The target is the C-terminal domain of glutathione S-transferase U17 from Arabidopsis thaliana: DPYDRAMARFWAAYIDEKWFVALRGFLKAGGEEEKKAVIAQLEEGNAFLEKAFIDCSKGKPFFNGDNIGYLDIALGCFLAWLRVTELAVSYKILDEAKTPSLSKWAENFCNDPAVKPVMPETAKLAEFAKKIF

The starting design is a 67-residue minibinder: MSEELKEAGREIISEIEEIEGYASPRLRNFLKIAMLLTREGIEEGYTDGVPSLILFLSNAKEVILNQ

Predicted complex (target, then binder):
Amino acid sequence: DPYDRAMARFWAAYIDEKWFVALRGFLKAGGEEEKKAVIAQLEEGNAFLEKAFIDCSKGKPFFNGDNIGYLDIALGCFLAWLRVTELAVSYKILDEAKTPSLSKWAENFCNDPAVKPVMPETAKLAEFAKKIF
Amino acid sequence: MSEELKEAGREIISEIEEIEGYASPRLRNFLKIAMLLTREGIEEGYTDGVPSLILFLSNAKEVILNQ
């Protein structure tokens, strides 16, 4: 379905450019100035996603509304990476004080009955990350 | 993205396609979308979400097989 495929490509590229690149930068930052810059980039991206969630969800639990859809999975699959990074750098990347709706979405996604048993374990993903980084 | 990672992704997709009929409807819908995202990432070569998606799919395989 061309529209759905185009949207998936857009959000996959967005996540790669805003979250994943920033997460790598956070892990490689040599000083406080570099860390501050990465944090600002992450907070800007999260603020954008907070607004996008409010607009897309229309008060429902997911970006797709009542049910998990493409965008929910594209973003949700990065939640495990976010958790590994938060532990590594001792910084809360997804902060409910700054992005309350996005944080509630993350909780809804992770606790979904289809998702919860298949979420990668933090230790297993961290071990896999060591092979990549 | 390494060729080993791409092949791992194609392999898990193929395995899931053979057993997804045993998954609950909600899990099956998740799997269809996750597999699409994985294929797009492999073909376009621009998403770093593929390793996480592969682990999701691997865990789903175990859930289905252990039912």
């Amino acid at each position: 379905d061309p529209y759905d495929r185009a949207m998936a490509r857009f959000w996959a590229a967005y996540i790669d450019e805003k979250w994943f690149v920033a997460l790598r930068g956070f892990l490689k930052a040599g000083g406080e100035e570099e860390k501050k810059a990465v944090i600002a980039q992450l907070e800007e991206g999260n603020a954008f996603l907070e607004k996008a969630f409010i607009d897309c969800s229309k008060g429902k639990p997911f970006f797709n509304g009542d049910n998990i859809g493409y965008l929910d999975i594209a973003l949700g699959c990065f939640l495990a990476w976010l958790r590994v990074t938060e532990l590594a750098v001792s910084y809360k990347i997804l902060d409910e004080a700054k992005t309350p709706s996005l944080s509630k979405w993350a909780e809804n996604f992770c606790n979904d009955p289809a998702v919860k048993p298949v979420m990668p374990e933090t230790a297993k993903l961290a071990e896999f990350a060591k092979k990549i980084f | 993205m390494s060729e080993e990672l791409k092949e791992a992704g194609r392999e898990i997709i193929s395995e899931i396609e053979e057993i997804e009929g045993y998954a609950s409807p909600r899990l099956r819908n998740f799997l269809k979308i996750a597999m699409l995202l994985t294929r797009e990432g492999i073909e376009e070569g621009y998403t770093d979400g593929v390793p996480s998606l592969i682990l999701f799919l691997s865990n789903a395989k175990e859930v289905i097989l252990n039912q």

The site is largely helical and has a mostly nonpolar middle, where target Y70, I73, A74 and C77 meet helices 2 and 3 of the binder. On one side runs a target loop, D112 to P120, which offers both nonpolar side chains and exposed backbone, and leads into a helix bearing L125, F128 and I132. On another side is a charged rim that includes target R9, D16, E17 and R24. It faces the end of binder helix 2, the short loop after it and the start of helix 3.

All structures and binding outcomes here come from a model, and none has been measured. Each round makes a change to the incumbent, the best design so far, and compares the variant with it.

Round 1 makes the change Y46L in the binder's loop, and predicted affinity holds steady. The tyrosine lies against target R9, A12 and A13, whereas the shorter leucine only grazes R9, A12 and D16. Since that packing can go without a clear cost, the ring seems to contribute little here. The starting design remains the incumbent.

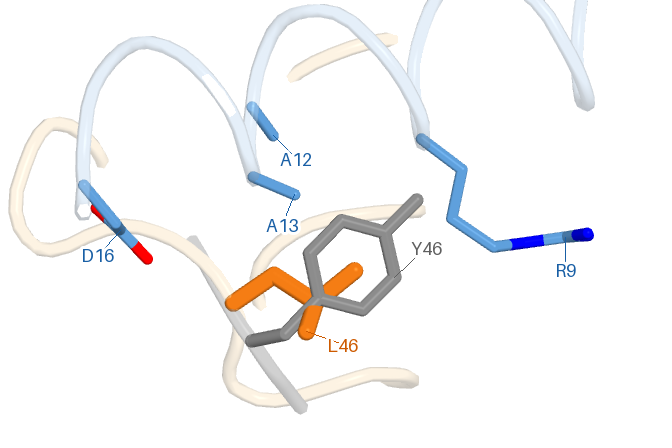
Y46L, with the old side chain in gray, the new one in orange and target R9, A12, A13 and D16 in blue. Here and below, any dashes link polar atoms that lie close in one sampled model; the text goes by what most predictions agree on, which may be fewer bonds.

Round 2 tries V63N, near the end of helix 3, and the variant performs on a par with the incumbent in silico. Valine rests on target P117, while the polar asparagine just brushes P117 and V118. Elsewhere, binder F30 loses touch with target V118, and binder Y46 with target A13. Close nonpolar contact at position 63 appears dispensable, but a tie does not displace the incumbent.

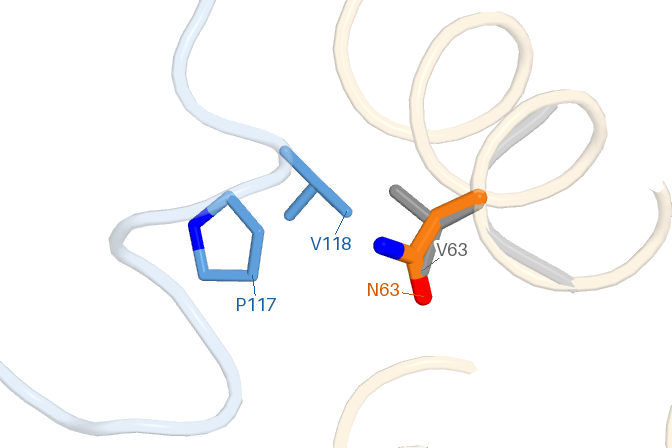
V63N beside target P117 and V118.

In round 3, A60N in helix 3 is predicted to bind far more weakly. Both side chains contact target V118, but with asparagine the pose shifts, and binder R26, F30 and I33 lose their packing with target A114, V118 and G69, respectively. A likely reading is that a larger, polar group does not fit the alanine's space, and that making room for it disturbs helix 2. Alanine stays.

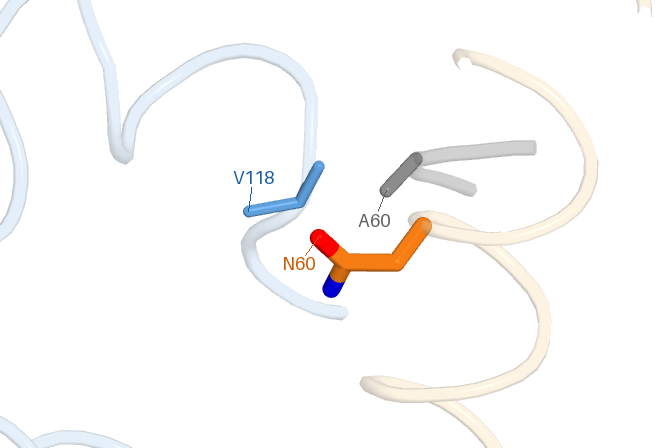
A60N and target V118.

Round 4, A34L in helix 2, leaves predicted binding about where it was. Alanine scarcely reaches target I73, while leucine extends to C77. Binder D48, S52 and L53 gain packing with target R24, L125 and F78, respectively, and binder I33 loses target G69. There is evidently room for a larger nonpolar residue, but the added contact brings no net advantage and the change is not kept.

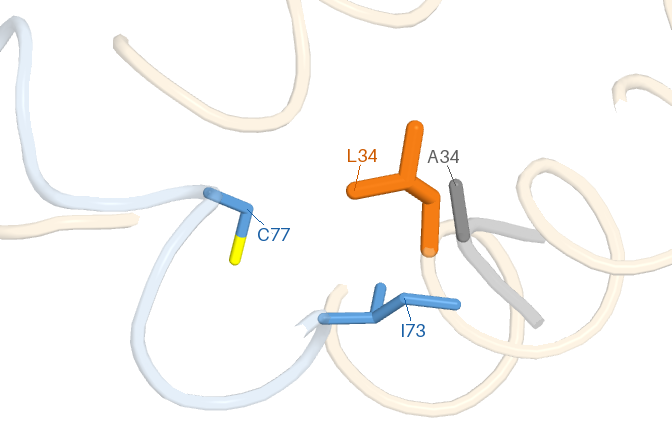
A34L with target I73 and C77.

With N59G in helix 3, round 5 sees predicted affinity decrease. The asparagine hydrogen-bonds to the backbone of target V118 and M119 and also leans on V118. Glycine has no side chain to make those bonds and keeps only a faint contact with V118. Among other adjustments, binder F56 loses target P120. The missing hydrogen bonds are a plausible cause, and glycine's flexibility may also loosen the helix.

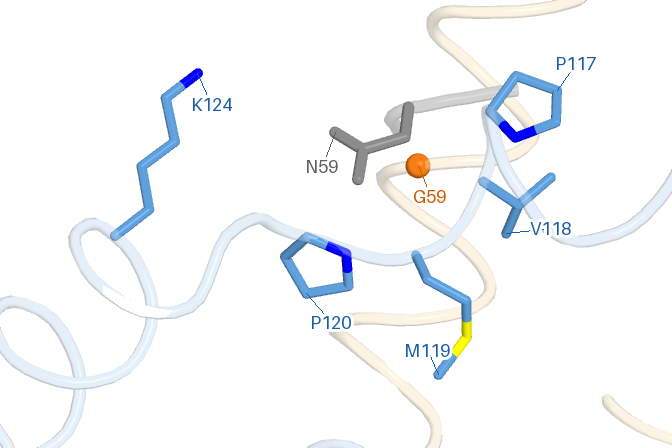
N59G alongside target P117, V118, M119 and P120.

Round 6 introduces F56V in helix 3, which is about as likely to bind as the incumbent, by the model. The phenylalanine spans target C77, V118, M119 and P120, and valine retains only V118 and P120. Binder F30 now reaches target C77, perhaps compensating, although binder D48 loses its backbone hydrogen bond to target D16. A smaller nonpolar group seems sufficient, but without a gain F56 stays.

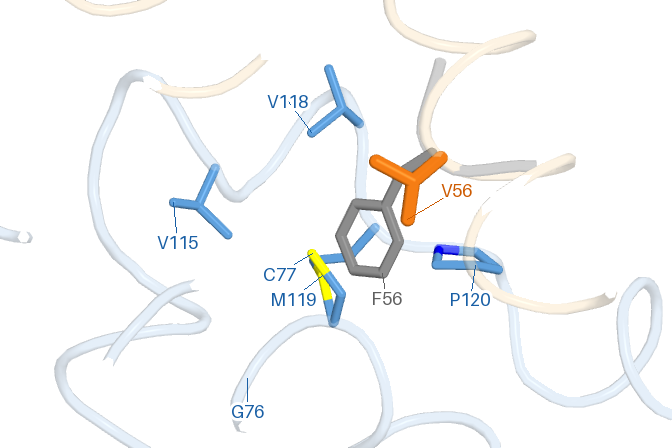
F56V among target C77, V118, M119 and P120.

The change in round 7, S52D in helix 3, is predicted to diminish binding. The serine hydroxyl hydrogen-bonds to the backbone of target C77. Aspartate loses that bond and sits loosely among target C77, F78, W81, P120 and L125. Its carboxylate cannot donate a hydrogen bond and has no positive partner among these residues, so it probably pays for shedding water and receives little in return.

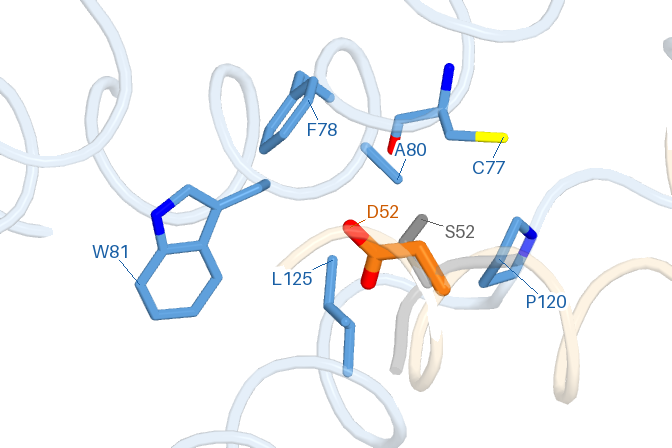
S52D among target C77, F78, W81, P120 and L125.

Round 8 tests V63K in helix 3, with no appreciable effect on predicted affinity. Lysine keeps the valine's contact with target P117, presumably through the hydrocarbon part of its side chain, while binder F30 trades target V118 for C77. Taken with V63N, this suggests an edge position that accepts nonpolar, polar and charged residues alike.

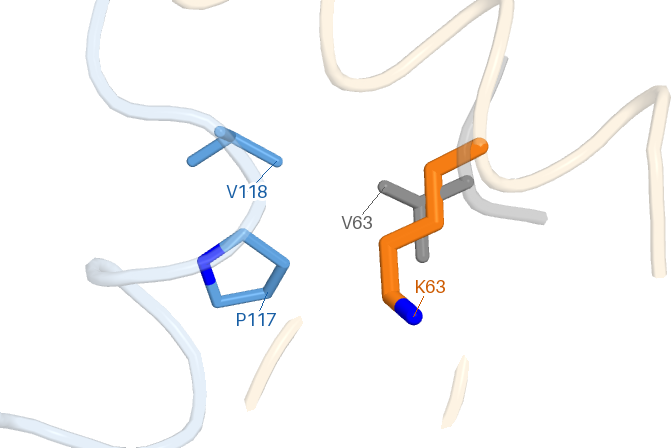
V63K next to target P117 and V118.

In round 9, A60G in helix 3 underperforms by a wide margin in silico. Alanine sits against target V118, but the model cannot place the glycine variant reliably, so there are no new contacts to interpret. Losing the methyl group may cost both packing and helix stability. With asparagine also faring badly, position 60 seems to need a small side chain that favors a helix.

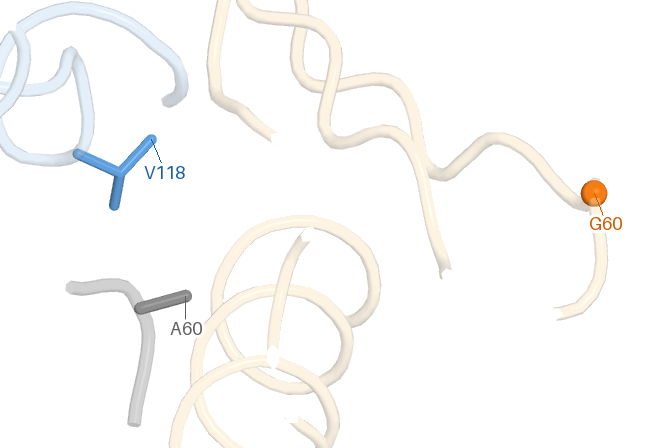
A60G near target V118, with the variant superimposed on the earlier design's pose.

Round 10 puts F30E into helix 2, and predicted binding is essentially unchanged. The ring contacts target I73, V115 and V118. Glutamate instead lies along I68 and I73 and brings its negative charge near that of target D112. Less nonpolar surface and a nearby like charge would ordinarily be unfavorable, so the contacts do not explain the tie. The incumbent keeps F30.

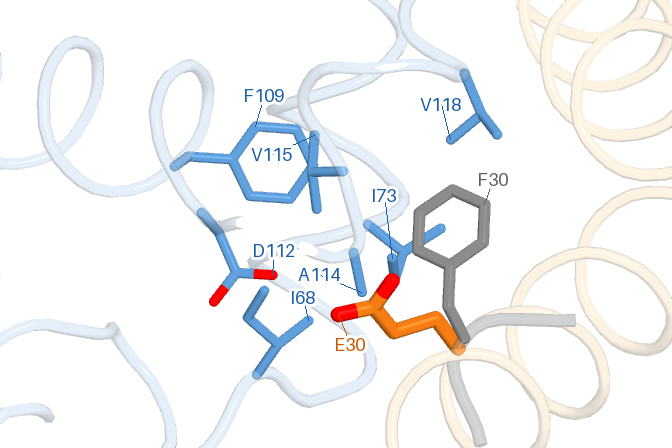
F30E with target I68, I73, D112, V115 and V118.

Round 11 brings G49W, near the start of helix 3, and the variant draws level with the incumbent in silico. Glycine makes only glancing contact with target F78, whereas tryptophan settles against A12 and F78. Meanwhile, neighboring binder D48 loses its backbone hydrogen bond to target D16. The gain and the loss may cancel, and the change is set aside.

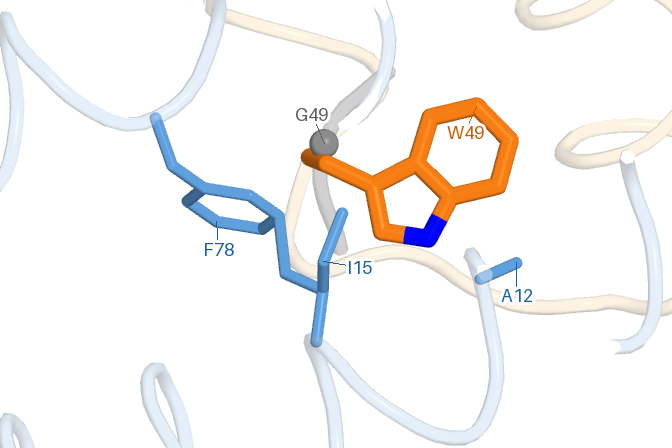
G49W beside target A12, I15 and F78.

Predicted affinity decreases in round 12, with L55Y in helix 3. Leucine fits against target P120 and L125. Tyrosine keeps both and adds K124 and F128, while binder I33 loses target G69. The longer contact list does not account for the result. Possibly the rigid ring and its hydroxyl suit this nonpolar patch less well than leucine does.

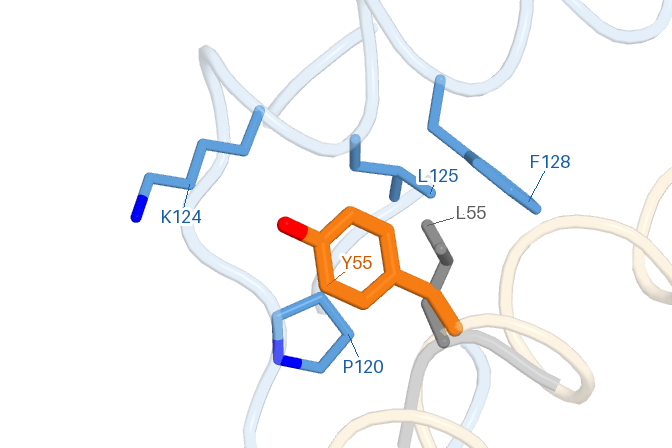
L55Y with target P120, K124, L125 and F128.

Round 13 tries N59I in helix 3, and the variant is much less likely to bind, by the model. Isoleucine contacts target V118 and P120 but cannot reproduce the asparagine's hydrogen bonds to the loop backbone. A new bond from binder S52 to target W81 does not rescue it. The penalty exceeds that of glycine, perhaps because a bulky side chain screens backbone polar groups from water without satisfying them.

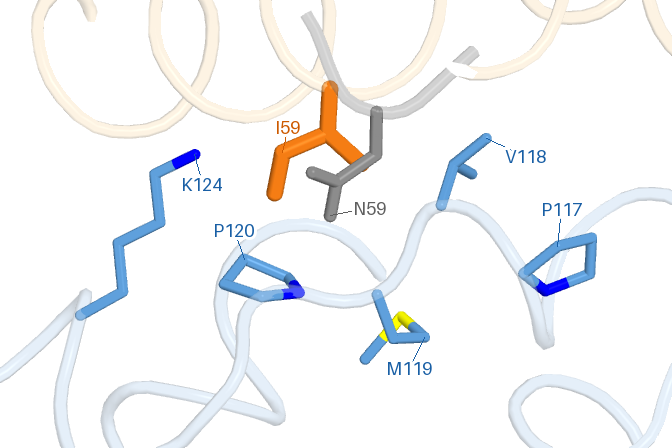
N59I alongside target V118, M119 and P120.

In round 14, T47R in the binder's loop is predicted to boost binding greatly. Threonine lightly touches target A12 and D16, and arginine has only marginal contact with D16. The clearer differences lie elsewhere: binder L37 and E40 now press against target Y70, and E40 hydrogen-bonds to it, while binder P51 loses target I132. Longer-range attraction to the acidic D16, or better seating of helix 2, may contribute, but the arginine's direct contacts do not explain so large an effect. The T47R variant becomes the incumbent.

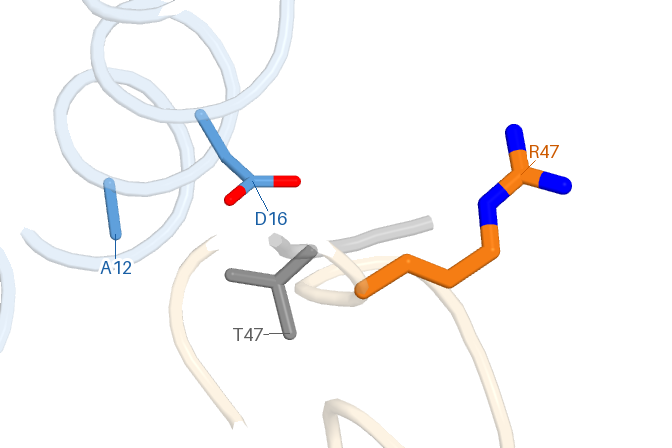
T47R near target A12 and D16.

Round 15 adds N59Y to helix 3 of this incumbent, and predicted affinity decreases sharply. Here the asparagine hydrogen-bonds to the backbone of target V118. Tyrosine lies against V118 and P120 without that bond, and binder N29 also loses its hydrogen bond to the backbone of target I68. As with isoleucine, extra bulk appears to be a poor substitute for a compact amide that pairs with the target's main chain.

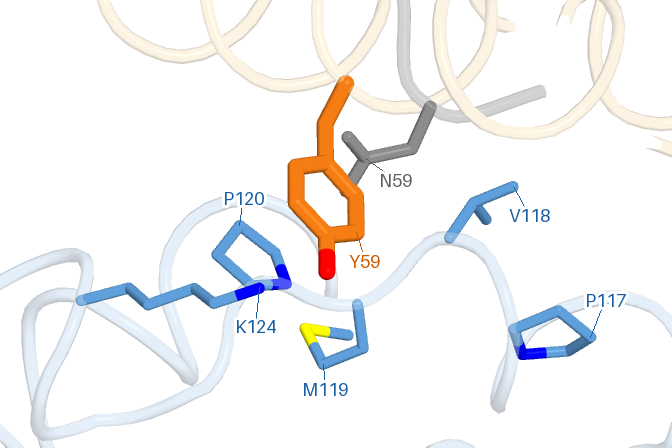
N59Y alongside target V118, M119 and P120.

The variant in round 16, F56Q in helix 3, underperforms in silico. Glutamine keeps contact with target M119 and P120 but gives up C77 and V118. Other contacts rearrange, with binder E44 replacing E40 in a salt bridge to target R9. Valine was tolerated at position 56, although in the earlier incumbent, so nonpolar character and contact with target V118 may matter more than an aromatic ring.

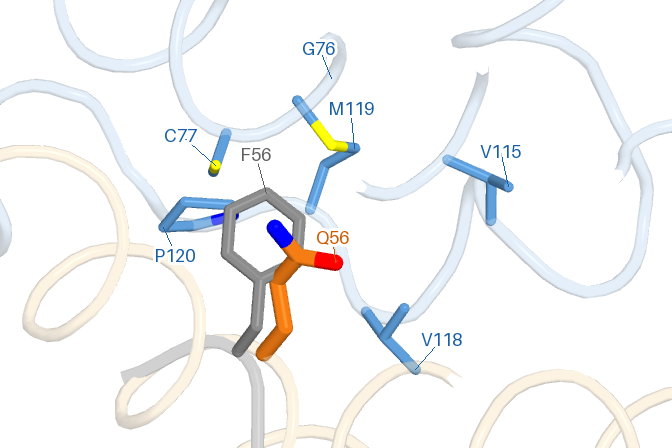
F56Q among target C77, V118, M119 and P120.

Round 17 makes the loop change Y46K, and the variant is predicted to bind about as tightly as the incumbent. With T47R in place, the tyrosine has no persistent contact with the target, and lysine finds none either. The tie agrees with Y46L in suggesting that little depends on this side chain. Y46 is retained.

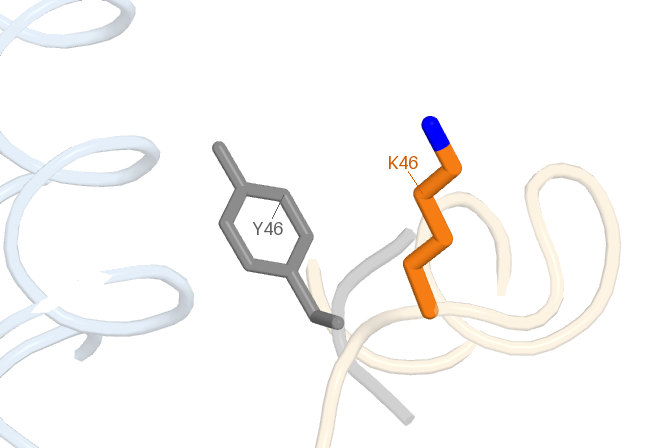
Y46K, with the old binder superimposed on the new pose and no target residue near enough to draw.

In round 18, I33L in helix 2 makes no clear difference in silico. Both isomers cover target G69, Y70 and I73. Moving the branch point preserves size and hydrophobicity, which seems to be enough for this patch, and the incumbent stands.

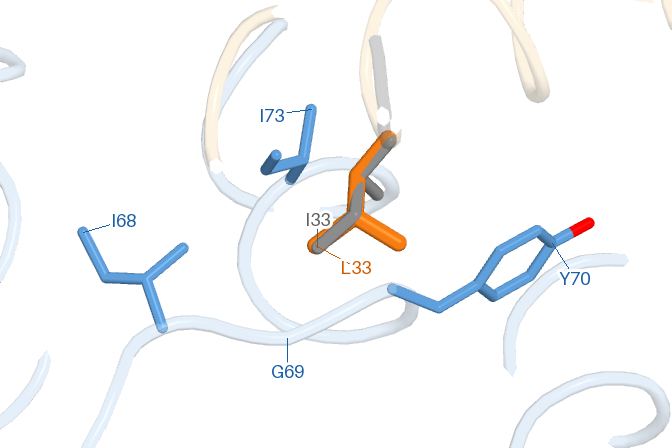
I33L with target I68, G69, Y70 and I73.

Round 19 tests G49R in helix 3, and predicted affinity increases. Glycine only skims target D16, C77 and F78, whereas arginine lies against D16 and forms a salt bridge with it. Binder Y46 gains packing and a hydrogen bond with target E17, while binder S52 loses its bond to the backbone of target C77. Because tryptophan gave no benefit here in the starting design, complementary charge is a likelier explanation than simply filling space. G49R is carried forward.

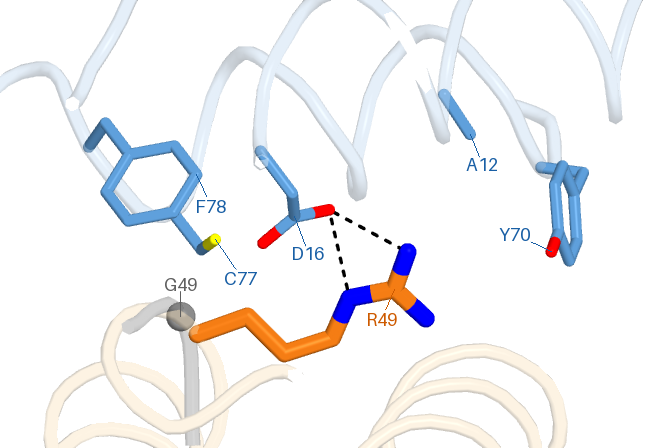
G49R with target A12, D16, C77 and F78.

The best design overall is T47R/G49R, which has a confidently modelled interface and is predicted to bind far more tightly than the start: MSEELKEAGREIISEIEEIEGYASPRLRNFLKIAMLLTREGIEEGYRDRVPSLILFLSNAKEVILNQ

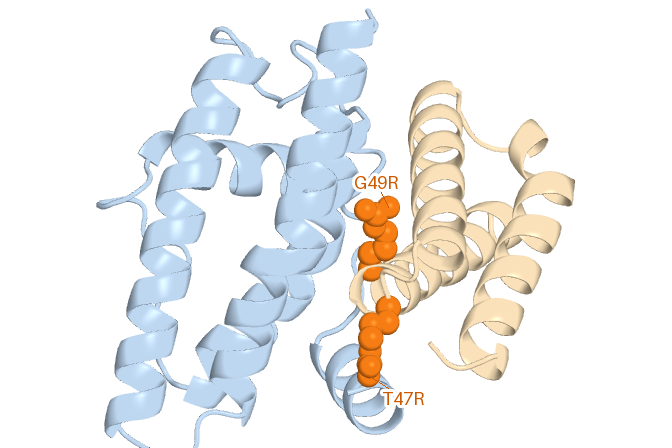
The whole complex, with the target in pale blue, the binder in pale orange and the T47R/G49R side chains as orange spheres.

What the predictions favor against this target is a nonpolar center with well-matched polar groups around it. At the rim, they favor arginine at binder positions 47 and 49, near target D16. The rim is mixed in charge, however, and the best design also keeps binder E40 and D48 paired with target R9 and R24, so the case for positive charge is a local one.

Helix 3 carries the most sensitive positions. The model prefers asparagine at binder position 59, bonded to the target backbone at V118, and alanine at 60. It favors leucine over tyrosine at 55, a nonpolar residue such as phenylalanine or valine at 56, and a small, neutral hydrogen-bonding serine at 52, which pairs with target W81 in the best design. On helix 2, binder I33 and L37 supply aliphatic cover for target Y70 and I73, although L37 is never varied. Binder positions 30, 33, 34, 46 and 63 tolerate the changes tried without benefiting from them.

The predictions argue against glycine or bulky replacements at binder position 59, glycine or asparagine at 60, a negative charge at 52, tyrosine at 55 and a polar amide at 56. They also give no reason to add bulk merely to touch more of the target, since the larger nonpolar or aromatic residues tried at 34, 49, 55 and 59 all extend their contacts without increasing predicted affinity.